Design review of a minibinder against an Actinotalea SLH domain-containing protein

The target is an SLH domain-containing protein from Actinotalea, possibly a single domain of it.

Target sequence: MDLTAPARPPAARTGLVDVPPGHRFAPEIAWLARLGLLDVRPDRTFGPLQPVERAELARALFRYAGADDVAAPSLGMVADDVSAAHPFAQEIGWAVRHRLVLVHADGSFRPSRPARRQELVLALHRAIGSPAPAGRAPFHDVQDWHPSVEAIAWAAGAGVVRGMPDGTFRPSQPVTRQALAVLLRRFDELA

Starting binder sequence: MSEKFKELAREYKILKKKKGANIKIEDFYKAFNKIRKKHGIDLLFDDDKEFQEFLKKFLKSLE

Predicted structure:
Amino acid sequence: MDLTAPARPPAARTGLVDVPPGHRFAPEIAWLARLGLLDVRPDRTFGPLQPVERAELARALFRYAGADDVAAPSLGMVADDVSAAHPFAQEIGWAVRHRLVLVHADGSFRPSRPARRQELVLALHRAIGSPAPAGRAPFHDVQDWHPSVEAIAWAAGAGVVRGMPDGTFRPSQPVTRQALAVLLRRFDELA
Amino acid sequence: MSEKFKELAREYKILKKKKGANIKIEDFYKAFNKIRKKHGIDLLFDDDKEFQEFLKKFLKSLE
């Protein structure tokens, strides 16, 4: 058992003008930013409340995995609206091929649409091998027939997601950049 | 792929015969989830409307 897990990034120091040391999620944001999983703006802002686009989620997961995709897909292989000219075509193709971020039923990926909370937890659930959840999803806005119910239940039981004070998960709510940092950091602590 | 959609079509025909006009969208989701898990189908729907449009096109294609 490894009791000497790698040291966390220094607490609260981000170098980001909109993430001061006292920011509630400064440690997670600093960790994510140091790994380069999301781009920092030229003015050194992070945009903690800004939605993460689906293409950005794919790239964050690609980089987090340390992926080295030498068999990257070419023109149109993964989705009708993602060509080889897309800046993140390689990362999107990798994420789709590994079944982490899904293509819509109409064949589109929708790279600029905000990623949703259910999509993030599905990706993390699949990244760890889709373990059976320990119990039901403990959120009153997540029905037993929800397409991501197993991933949501797993994420809650594993401590990756804690839900809102009102007992909701909000599966269709956009993932903010700070939420990505928090959930991915918690996921990383499981591995 | 064709075989997994034939199985889905069979499940929906059984469901329609059993419930008739009382079918609810949750019934279709439950059947879809059962087949999706069994065969690893990776289709994303942004909302119930997109799921219903998929169902409409899918069921029509079986006629």

All structures and changes in binding described here are predictions, not measurements.

The first variant combines Y29K, K30Y and R36L in the binder's second helix, and predicted binding is about unchanged relative to the parent sequence, meaning the best design so far. Y29 lies against target W145 and P147, whereas K29 reaches only W145. Position 30 touches that tryptophan as either lysine or tyrosine. L36 gives up the arginine's packing and backbone hydrogen bond with target P147, but also removes a positive charge from beside target R126. Losses and relief may offset each other, and none of these mutations is kept.

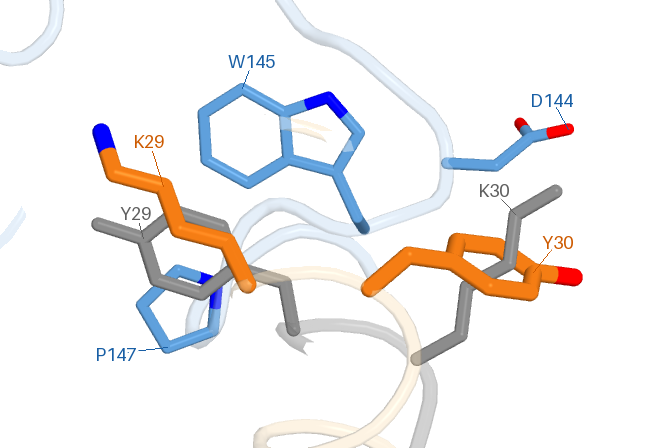
Y29K and K30Y near target D144, W145 and P147, with old side chains in gray, new ones in orange and target residues in blue. Here and below, any dashes link polar atoms that lie close in one sampled model; the text counts only contacts that most of the models share.

Applied to the parent sequence, Y29E with L44F is predicted to disfavor binding strongly. Binder L44 sits in the loop after the second helix, where its backbone hydrogen-bonds to the backbone of target V103 and A105 and its side chain rests on H104. The variant has no reliable placement on the target. A bulkier ring might disturb that backbone pairing, while glutamate at 29 replaces an aromatic contact with a charge, so either could be responsible.

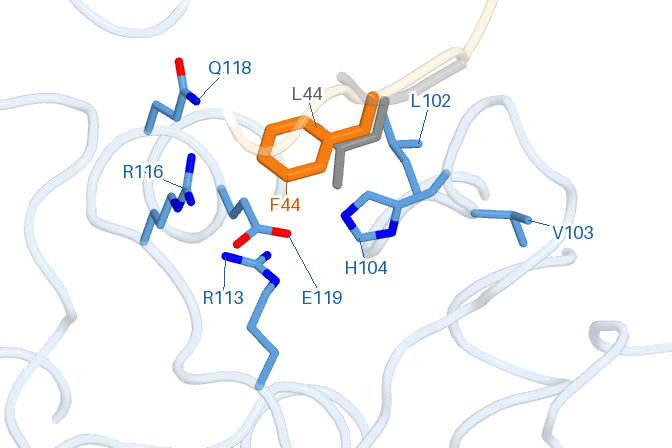
L44F among target L102, V103, H104, R113, R116, Q118 and E119.

The expected effect of E26F, D42Y and F45M is that binding gets much weaker. In the parent sequence, E26 touches target W145, F45 touches A105, and the loop residue D42 forms salt bridges with target R99 and R126. Tyrosine cannot supply that negative charge, which is a plausible cause, although the variant's position is too uncertain to show it.

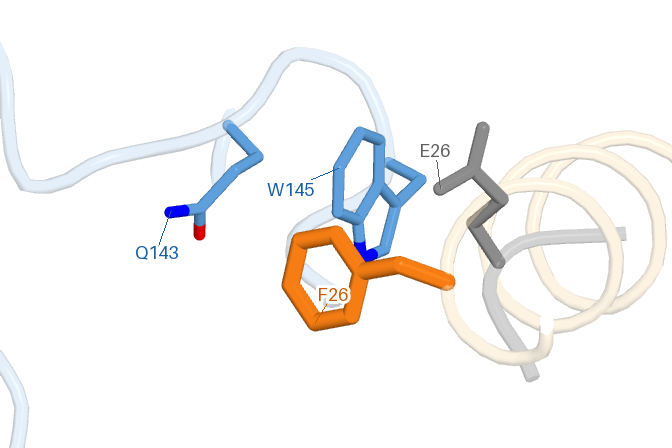
E26F near target Q143 and W145, with the variant laid onto the earlier design's pose.

For D42H, L44I and E50K, the prediction is greatly weakened binding, with no dependable bound arrangement. Histidine removes the charge at 42, and isoleucine puts a branch next to the paired backbone at 44. E50, in the binder's third helix, forms a salt bridge with target R110, which a lysine would be expected to repel. Taking acids away from an arginine-rich surface probably contributes.

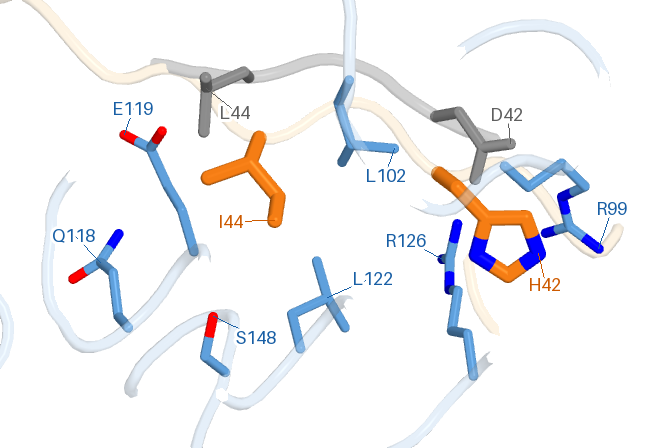
L44I and D42H laid onto the earlier design's pose, near target R99, L102, Q118, E119, L122, R126 and S148.

Introducing E26R and F54H is predicted to disfavor binding. E26 lies on target W145, while binder F54, in the third helix, only grazes target A105. The variant cannot be placed with confidence. A more polar histidine could unsettle the binder's own packing, but its effect cannot be separated from that of the arginine.

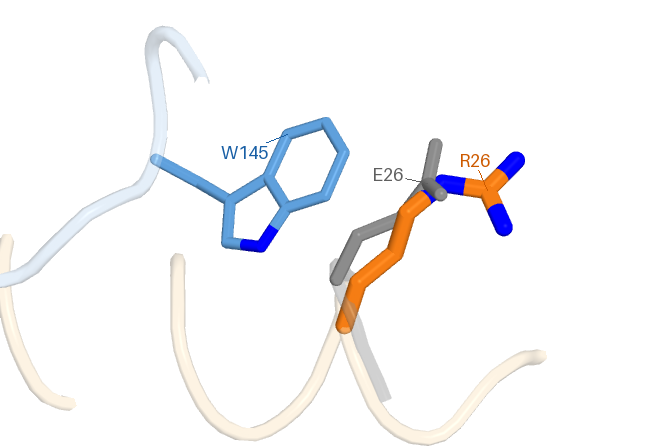
E26R beside target W145, with the variant laid onto the earlier design's pose.

With K30F, L44E and E50H, modelled binding gets much weaker and the binding mode becomes uncertain. Position 30 has already accepted an aromatic residue against target W145 in the first variant, so suspicion falls more on the other mutations. Glutamate replaces the leucine's nonpolar contact with target H104, and histidine removes the acid that pairs with R110.

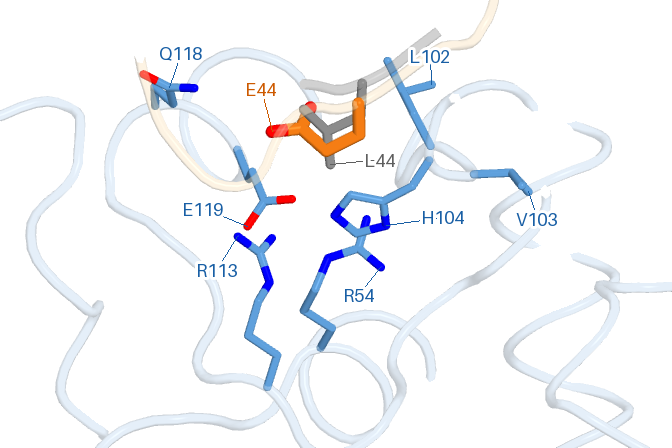
L44E among target R54, L102, V103, H104, R113, Q118 and E119.

The next mutation is E26K alone, and predicted binding improves. Both side chains lie against target W145, so the contacts do not explain the gain. Lysine may suit the tryptophan ring and the neighboring target D144 better than glutamate does. Arginine might have offered the same, which casts some suspicion on F54H in the earlier pair. K26 becomes part of the parent sequence.

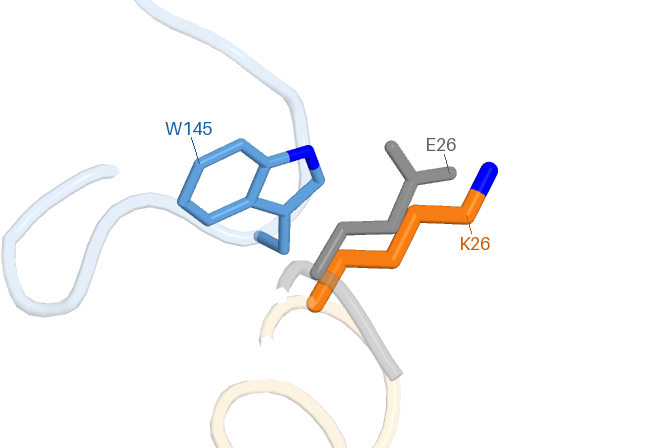
E26K beside target W145.

On this new parent sequence, Y29L with L44F is computed to disfavor binding strongly, leaving no well-defined complex. Leucine takes away the ring that covers target W145 and P147, and phenylalanine again enlarges the loop residue at H104. L44F has now fared badly with different partners, while position 29 has tolerated lysine, so the loop mutation is the likelier cause.

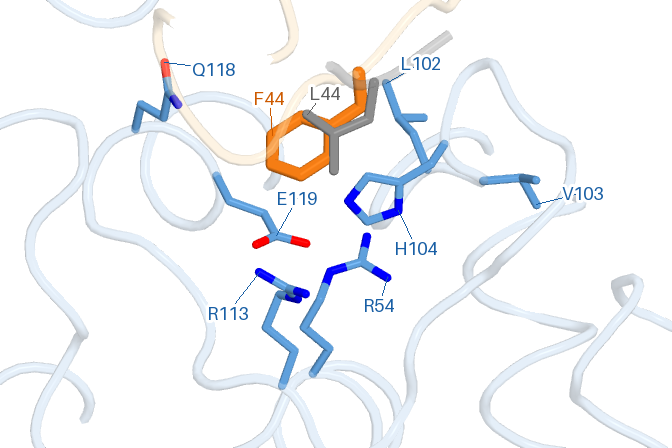
L44F among target R54, L102, V103, H104, R113, Q118 and E119.

The expected effect of F28L is that binding gets neither stronger nor weaker. This second-helix position makes no lasting contact with the target as either residue, and the only difference at the interface is that binder K37 stops packing against target E150. The parent sequence keeps F28.

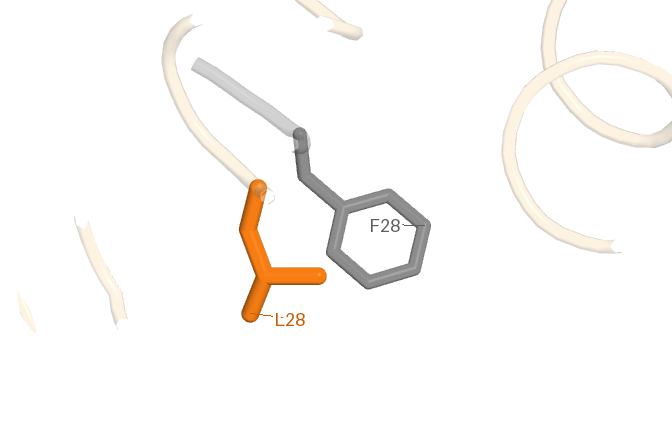
F28L, with no target residue close enough to be drawn.

For the adjacent loop mutations D42S, L43M and L44F, predicted binding is far below that of the parent sequence. Serine cannot replace the salt bridges to target R99 and R126, methionine alters the side chain beside A105, and phenylalanine returns to the segment that pairs with the target's backbone. No trustworthy pose emerges, so the damage cannot be apportioned.

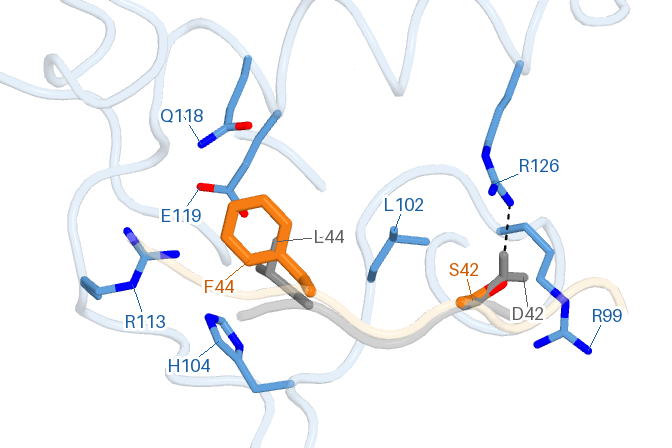
L44F and D42S near target R99, L102, H104, R113, Q118, E119 and R126.

Applied together, I35V in the second helix and F58L in the third are predicted to favor binding. Neither position holds a steady contact with the target before or after, so the smaller side chains may act by adjusting how the helices settle. Binder L44 gains contact with target L102, and D42 loses its packing against R99. Binder R36 loses its hydrogen bond to P147 but also its unfavorable proximity to R126. Both mutations are carried forward, with no way to credit either alone.

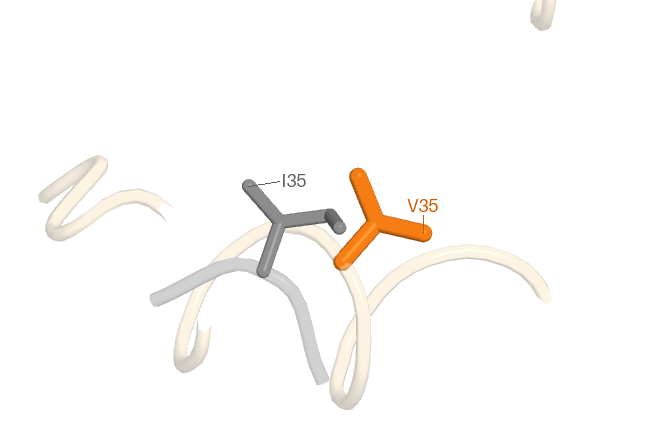
I35V, with no target residue close enough to be drawn.

With F28L, Y29W and S61E, modelled binding gets stronger. Only position 29 touches the target, and tryptophan keeps the tyrosine's contacts with W145 and P147 while offering a broader ring. Binder R36 regains its hydrogen bond and packing with target P147, and L43 meets A105, although L44 leaves L102 and D46 loses a salt bridge to R116. Since F28L was neutral earlier and E61 is away from the interface, Y29W is a plausible but unproven source of the gain. All three enter the parent sequence.

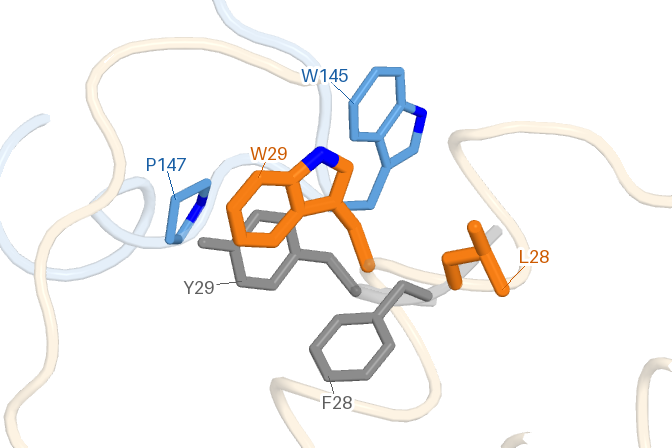
Y29W and F28L, with target W145 and P147.

For N33S, K37T and L43M, the prediction is much weaker binding. Binder N33 hydrogen-bonds to the backbone of target W145, which the shorter serine hardly reaches. K37 forms a salt bridge with target E150, and threonine makes no lasting contact. Methionine at 43 still rests on A105, so the lost polar contacts along the helix are the more likely explanation.

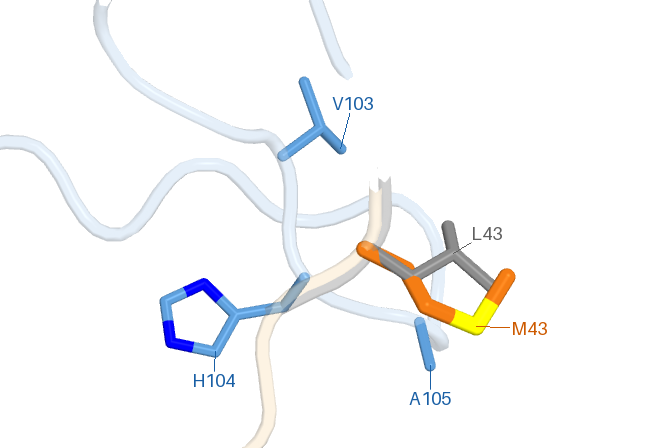
L43M beside target V103, H104 and A105.

Introducing D42P and L44N is predicted to disfavor binding strongly, and the binder has no convincing position on the target. Proline removes the charge that engages target R99 and R126 and constrains the loop backbone. Asparagine puts a polar group where leucine lies against target H104 and E119. Either could undermine the nearby backbone pairing with V103 and A105.

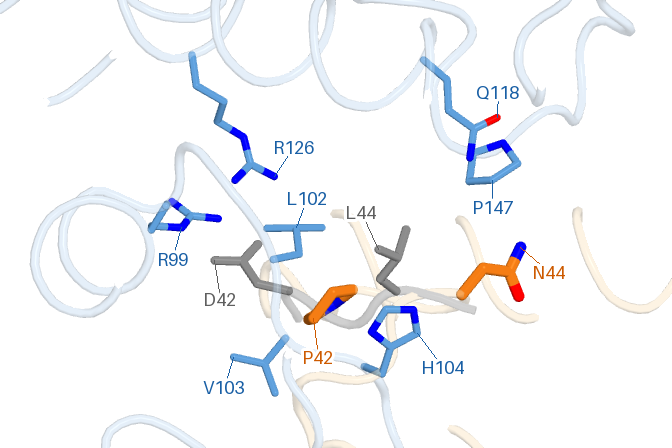
L44N and D42P laid onto the earlier design's pose, near target R99, L102, V103, H104, Q118, R126 and P147.

The expected effect of R36L, F45N and D46S is that binding gets much weaker. The binder's loop residue D46 hydrogen-bonds to target H104, forms salt bridges with R110 and R113, and bonds to R116 through its backbone. Serine cannot reproduce the charged part of that network, and asparagine removes the ring of F45 from target A105. The variant's placement is unresolved, but R36L was tolerated in the first variant, which points toward the loop mutations.

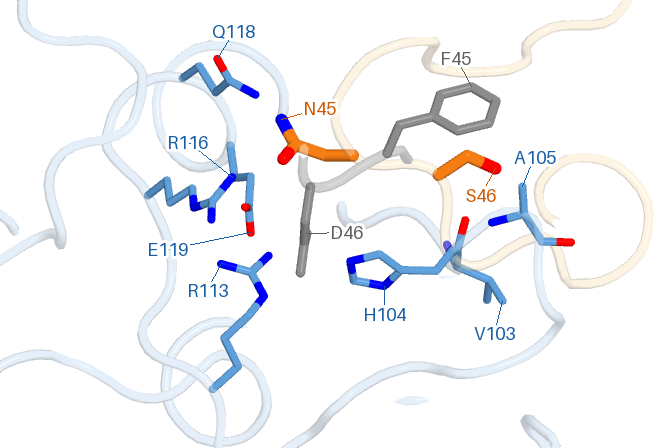
D46S and F45N laid onto the earlier design's pose, near target V103, H104, A105, R113, R116, Q118 and E119.

For L44T, D46E and F54L, predicted binding is greatly weakened, again without a reliable pose. Threonine offers less nonpolar surface to target H104, and leucine replaces the ring at binder position 54, which now packs against target A105. Glutamate retains the charge at 46 but holds it farther out, perhaps too far for target R110 and R113. The separate contributions remain unknown.

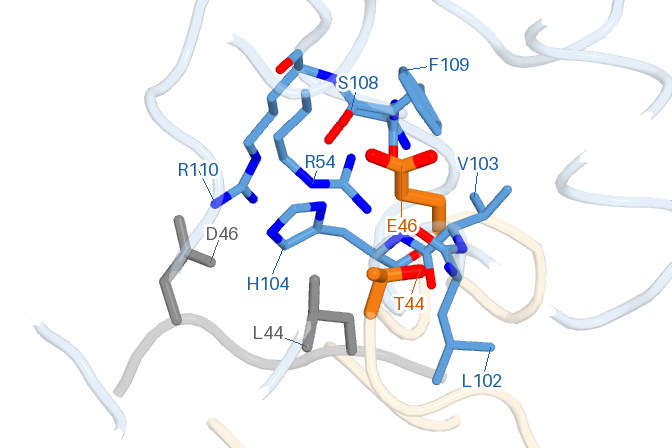
L44T and D46E laid onto the earlier design's pose, near target R54, L102, V103, H104, S108, F109 and R110.

The best design overall carries E26K, F28L, Y29W, I35V, F58L and S61E. Its predicted binding is far better than that of the starting binder, and its interface is modelled with confidence.

Final binder sequence: MSEKFKELAREYKILKKKKGANIKIKDLWKAFNKVRKKHGIDLLFDDDKEFQEFLKKLLKELE

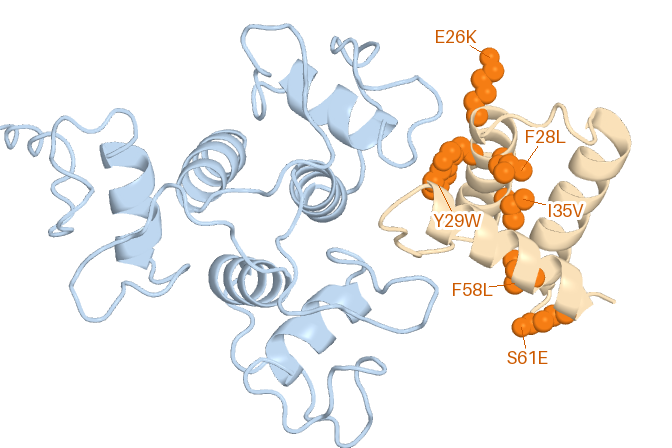
The final complex, with the target in pale blue, the binder in pale orange and side chains that differ from the start as orange spheres.

The predictions favor a binder that holds this target with both a loop and a helix. In the loop, they favor aspartate at 42 for target R99 and R126, aspartate at 46 for H104, R110 and R113, and leucine at 44 with its backbone paired to V103 and A105. Nonpolar L43, F45 and F54 surround target A105, and E50 supplies an acid for R110. Every variant that alters 42, 44, 45, 46, 50 or 54 is predicted to bind worse, though none changes one of them alone.

Along the second helix, the predictions favor lysine at 26 and a broad aromatic ring at 29 against target W145, with asparagine at 33 reaching that residue's backbone and lysine at 37 pairing with E150. Positions 30 and 36 appear more forgiving, and smaller nonpolar residues at 35 and 58 help as a pair from outside the interface. The changes to avoid, on these predictions, are removing the acids that face the target's arginines, replacing L44, and shortening N33 and K37 together.